# A minibinder against a Clostridia nucleotidyl transferase domain

The target was a polymerase nucleotidyl transferase domain-containing protein from Clostridia: MDEKIIYSMAKRIEEKFNPEKIIVFGSWAKGEAGPNSDVDILVIMDCAREKKRQMQVAIRKELREFKVPKDVIVASLSDINKHKDSWWTVYHPALKEGVVMYER

The starting design was a 73-residue minibinder: HLNLSPEERMKFLDSLYGPVEFQLRTARFRKKKYKNRLRREGYSPETSRIIRILQPLINIYRALQYILEDLYQ

Folding the sequences together gives this model.
């Protein structure tokens, strides 16, 4: 998989949604990605908790033109502060093993 | 006709989307665990019966996710 596609997706998210941080994680971040591996992306937003799903859907729709399998998770700043040390959350792999692609 | 407020419509969509998202992530996690085990044991993941079952399931849930996302405003 071409790393340029991952940077292009991160740039698109930055430009359209103004996130606080973008982290790529999973097999890609660990250097274990194969040709068919999903790109796992955590997007940290300064948004109300009840808006997270809408924002996640909006981001996923914006990224549809990029022809790679991907998974996008949106977290609020409060979610991250509340769960930063919690190993059982979906955020843990991104926070511990992820590559920061963008930070405000 | 059933007239849902924007809030009620969004809640209904979330009630469908959440389970689909959960099933997709669960299937992807199971596939990843089985692939890693097979590699450690020297087997090709592509020939595994378990992987051949999980991949169509992932494809179905991914398609459902796309359909539901189109219903969001």
């Amino acid at each position: 998989m071409d790393e340029k596609i991952i940077y292009s997706m991160a740039k698109r998210i930055e430009e359209k949604f103004n996130p606080e941080k973008i982290i790529v994680f999973g097999s890609w971040a660990k250097g274990e990605a194969g040709p068919n591996s999903d790109v796992d992306i955590l997007v940290i937003m300064d948004c109300a908790r009840e808006k997270k799903r809408q924002m996640q859907v909006a981001i996923r729709k914006e990224l549809r033109e990029f022809k790679v399998p991907k998974d996008v998770i949106v977290a609020s700043l409060s979610d991250i502060n509340k769960h930063k040390d919690s190993w059982w959350t979906v955020y843990h792999p991104a926070l511990k093993e992820g590559v920061v692609m963008y930070e405000r | 006709h059933l007239n849902l407020s924007p809030e009620e419509r969004m809640k209904f969509l979330d009630s469908l989307y959440g389970p689909v998202e959960f099933q997709l992530r669960t299937a992807r996690f199971r596939k990843k665990k089985y692939k890693n085990r097979l590699r450690r044991e020297g087997y090709s993941p592509e020939t595994s019966r378990i992987i051949r079952i999980l991949q169509p399931l992932i494809n179905i849930y991914r398609a459902l996710q796309y359909i539901l996302e189109d219903l969001y405003q």

The target site had a basic, helical side, where R53, R60, K61 and R64 lay alongside Q54, Q56 and hydrophobic V57. Neighboring strands and loops carried an acidic patch of D38, D40 and D71, bordered by N36, P69, V72 and I73.

The binder faced this site with helix 1, helix 2 and a terminal loop. Below, target residues are marked as such, and all others belong to the binder. Each variant was made from the working design, meaning the best so far. All structures, gains, losses and neutral outcomes here were computed rather than measured.

## Along the target's helical side

M10L+D14N, in helix 1, was expected to be a weaker binder than the start. L10 rested against target Q54 as methionine had, but neutral N14 only packed against target R53, where aspartate had formed a salt bridge. Losing that charge pair may have mattered in this setting. The start remained the working design.

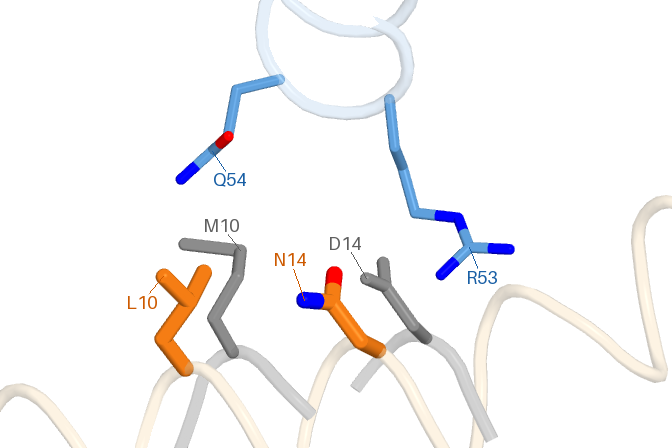
M10L+D14N beside target R53 and Q54, with old side chains in gray, new ones in orange and target residues in blue. The close-ups each come from a single predicted structure, whose polar contacts are dashed; the text goes by what most predictions agree on, which may be fewer bonds.

M10E+Y66Q had a strongly negative predicted effect. M10 had packed against target Q54, and Y66, in helix 2, had shared a backbone hydrogen bond with target R64. Both gave way to more polar side chains, perhaps sacrificing packing surface, but the variant could not be placed reliably enough to show new contacts.

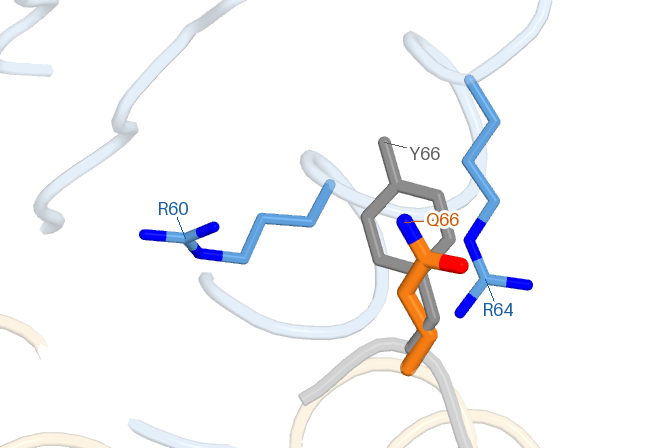
Y66Q with target R60 and R64.

R62W+E69W, in helix 2, was expected to be a far weaker binder. R62 had paired with target D38. E69 had formed salt bridges with target R60 and R64, packed against target V57 and made a backbone hydrogen bond with target K61. No dependable complex emerged, plausibly because bulky, neutral tryptophans could replace neither charge.

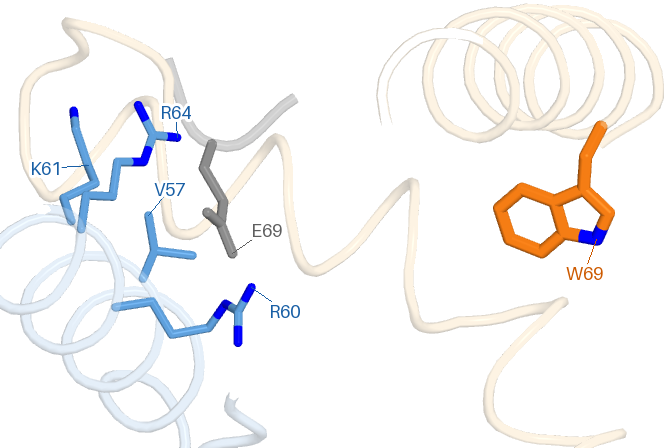
E69W overlaid on the earlier pose, near target V57, R60, K61 and R64.

For Y17S+E21D+R62T, the predicted effect was sharply negative. In helix 1, Y17 had lain against target R53 and V57, while E21 had paired with target R53 and hydrogen-bonded to target Q56. All three replacements were shorter, and threonine also removed the charge facing target D38. Lost reach may explain why the binder's position became uncertain.

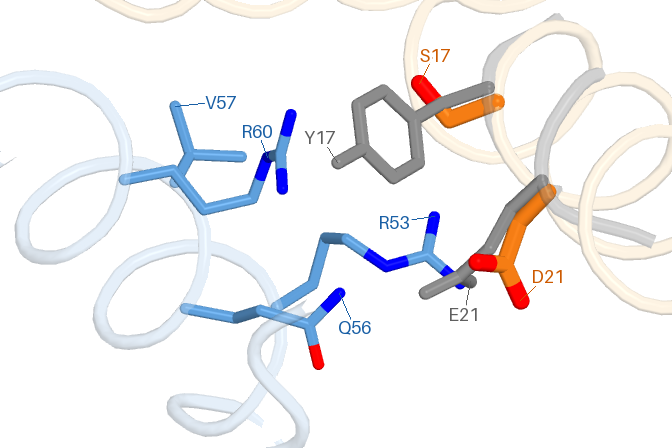
Y17S+E21D on the earlier pose, with target R53, Q56, V57 and R60.

## Facing the acidic patch

R28Y+Y72E was expected to make a much weaker binder. From helix 1, R28 had formed salt bridges with target D38, D40 and D71, which neutral tyrosine cannot do. In the terminal loop, glutamate replaced a ring that had packed against target R53 and V57. Either loss could explain the lack of a reliable binding arrangement.

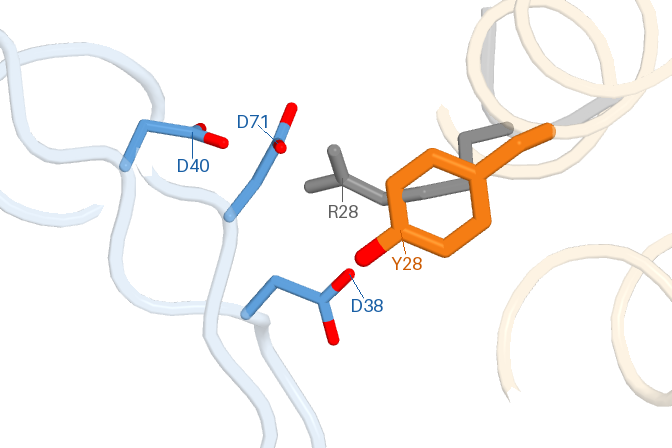
R28Y superimposed on the earlier pose, beside target D38, D40 and D71.

The predicted effect of D14T+R62P+D70E was large and negative. The original residues had formed salt bridges with target R53, D38 and R64, respectively. Only E70 retained its charge, and proline may also have distorted helix 2. The new contacts could not be established.

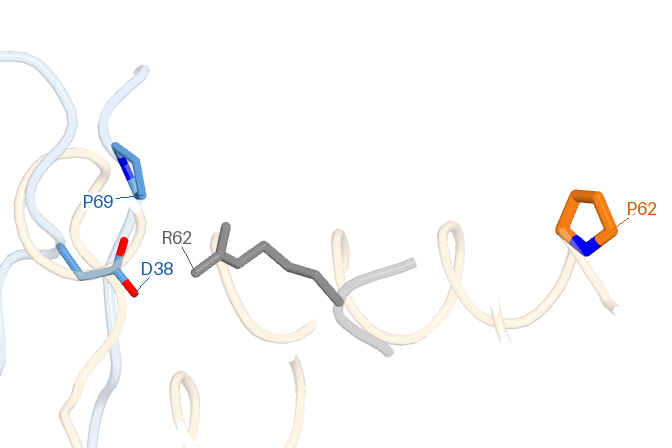
R62P on the earlier pose, near target D38 and P69.

With R25A+R62A, the design was expected to be a far weaker binder. R25, in helix 1, had paired with target D71 and leaned against target I73, while R62 had engaged target D38. Alanine offered neither their reach nor their charge, a likely reason that no convincing complex was found.

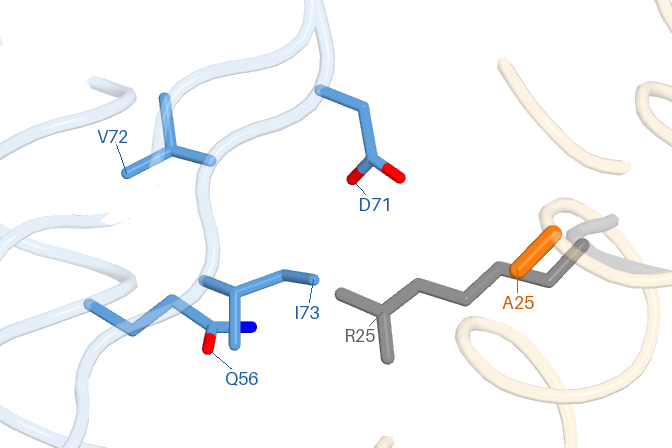
R25A overlaid on the earlier pose, with target Q56, D71, V72 and I73.

M10F+R25L carried a strongly negative predicted effect. Phenylalanine put a rigid ring where flexible methionine had met target Q54. Leucine might have suited target I73, but could not preserve the salt bridge to target D71. With the binder's placement unresolved, either change could have been responsible.

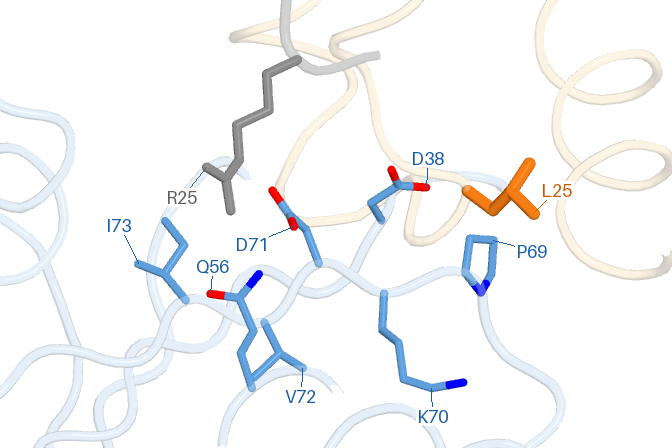
R25L on the earlier pose, among target residues including D38, D71 and I73.

R25K+R62L was expected to be a much weaker binder. Lysine kept the charge that had faced target D71 but lacked arginine's broad hydrogen-bonding group, and leucine could not pair with target D38. No trustworthy interface emerged. Because R62 changed too, this did not show whether lysine alone was tolerable.

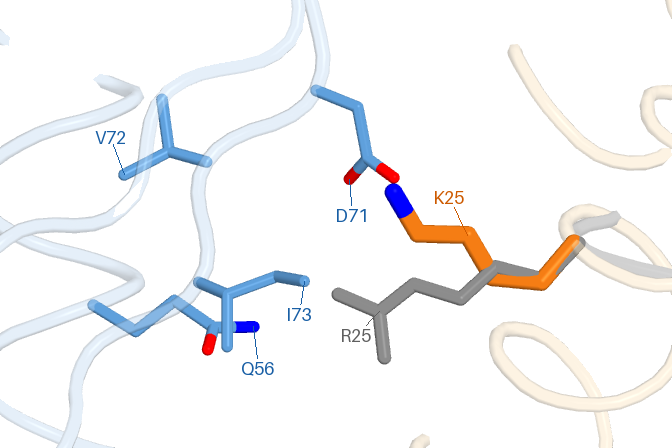
R25K superimposed on the earlier pose, near target Q56, D71, V72 and I73.

## Helix 1 near target R53 and Q56

For E21T+T26I+K32E, the predicted effect was roughly neutral. T21 gave up glutamate's salt bridge to target R53 and hydrogen bond to target Q56, only grazing the latter. Position 26 had no persistent target contact before or after. K32E removed a like-charge encounter with target K30, and R25 gained packing against target D71. Either E21 was dispensable or the other changes offset its loss. The substitutions were not carried forward.

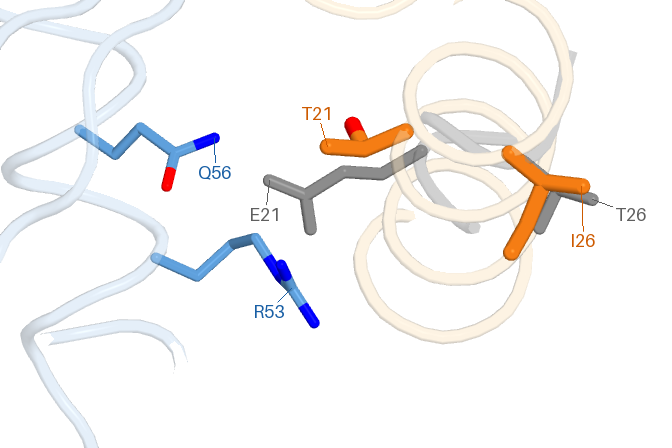
E21T+T26I with target R53 and Q56.

## The end of helix 2 and the terminal loop

E69Q+D70Y was expected to yield a far weaker binder. E69 had paired with target R60 and R64, and D70 with target R64. Glutamine roughly preserved glutamate's shape, while tyrosine added bulk, but both removed negative charge from opposite a basic surface. That probably contributed to the absence of a well-defined complex.

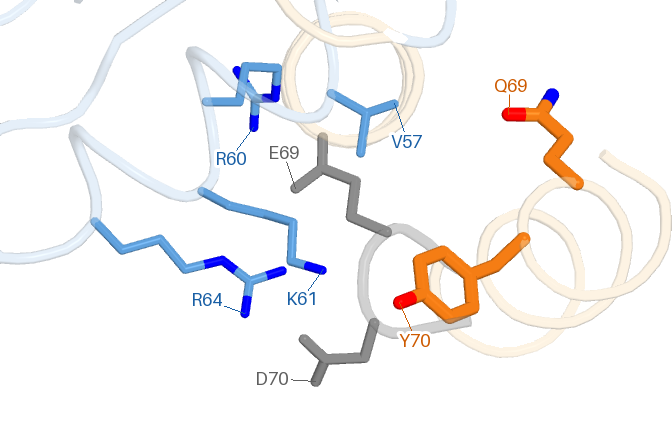
E69Q+D70Y on the earlier pose, facing target V57, R60, K61 and R64.

R25K+Y66Q+Y72E had a large negative predicted effect. It altered the arginine at target D71 and I73, the tyrosine beside target R64, and the tyrosine against target R53 and V57, leaving the binding geometry uncertain. Each substitution had appeared in another poorly performing variant, but never alone, so their costs could not be separated.

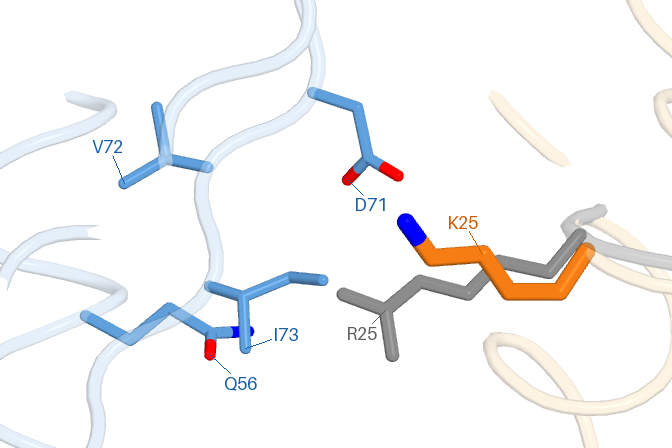
R25K laid over the earlier pose, beside target Q56, D71, V72 and I73.

Y17R+E69M+D70L was expected to be a much weaker binder. Arginine brought positive charge to where Y17 had packed against target R53, while methionine and leucine removed the acidic partners of target R60 and R64. Poorer charge matching was a reasonable explanation, though there was no reliable structure to confirm it.

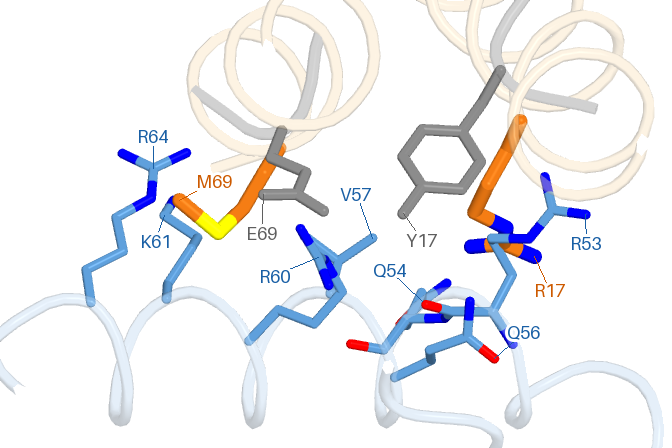
Y17R+E69M on the earlier pose, with target residues including R53, V57, R60 and R64.

## Around target R53, Q54 and Q56

The predicted effect of D14Q+E21L was negative. Both acids had formed salt bridges with target R53. Q14 made no lasting contact, and L21 merely brushed target R53 and Q56. Elsewhere, Y17 gained a hydrogen bond to target Q56, R62 met target P69, Y72 met target Q54, and K32 no longer sat close to target K30. However, M10 lost its packing against target Q54, as did R25 against target I73. The losses apparently outweighed the gains, and the start was still the working design.

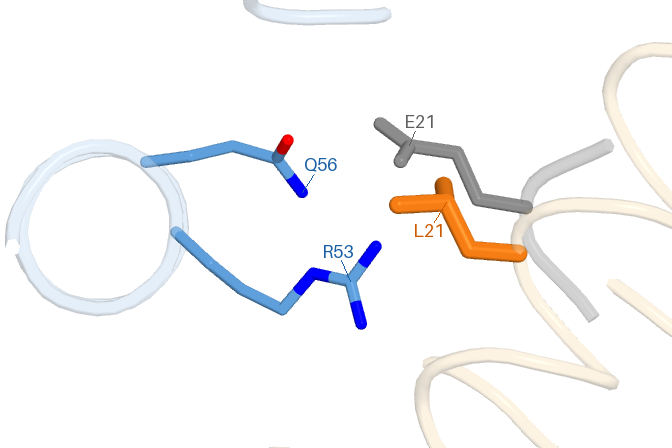
E21L beside target R53 and Q56.

M10L+E21V+I50K was expected to be a stronger binder and became the working design. L10 maintained the packing against target Q54. V21 gave up the salt bridge to target R53 and scarcely reached target Q56, which now hydrogen-bonded to Y17 instead. Position 50, in helix 2, had no consistent target contact as either residue. The contacts did not clearly explain the gain, but they suggested again that E21 was not essential.

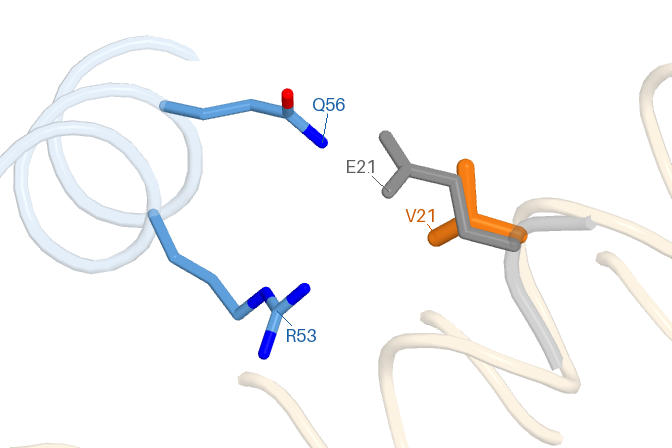
E21V beside target R53 and Q56.

Adding D14N+P19E to that design had a positive predicted effect, and both substitutions were kept. Here D14 had packed against target R53 and shared a backbone hydrogen bond with it, with no salt bridge; N14 retained the packing. R62 gained a hydrogen bond to the backbone of target N36 and packing against target P69, while Y17 lost its bond to target Q56.

Position 19 made no sustained target contact either way, but removing proline may have steadied helix 1. D14N may also have cost less than it did in M10L+D14N, since there was no longer a salt bridge to lose. Neither substitution could be credited alone.

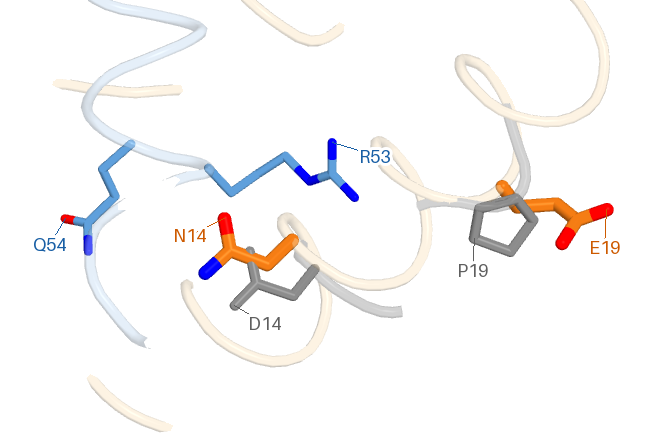
D14N+P19E with target R53 and Q54.

## The whole interface

The best design carried M10L+D14N+P19E+E21V+I50K and was expected to be a far stronger binder than the start, with a confidently predicted interface: HLNLSPEERLKFLNSLYGEVVFQLRTARFRKKKYKNRLRREGYSPETSRKIRILQPLINIYRALQYILEDLYQ

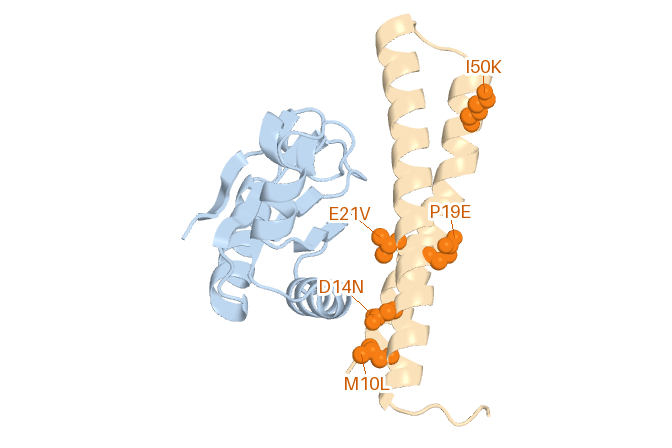
The final complex, with the target in pale blue, the binder in pale orange and side chains that differ from the start as orange spheres.

The predictions favored a binder that matched both charged regions of the site. Arginines at 25, 28 and 62 met the acidic patch of target D38, D40 and D71. Acids at 69 and 70 faced target R60 and R64, with polar Q65 hydrogen-bonding to target R60. Tyrosines supplied packing: Y17 against target R53 and V57, Y66 against target R64, and Y72 against target Q54 and V57. In the final complex, Y17 also hydrogen-bonded to target R60.

There was more freedom near target R53, Q54 and Q56, where the favored combination had leucine at 10, asparagine at 14 and valine at 21, on a helix without proline at 19. The predictions argued against combinations that replaced the interface arginines, neutralized the acids at 69 and 70, or exchanged the packing tyrosines for small, polar or charged side chains.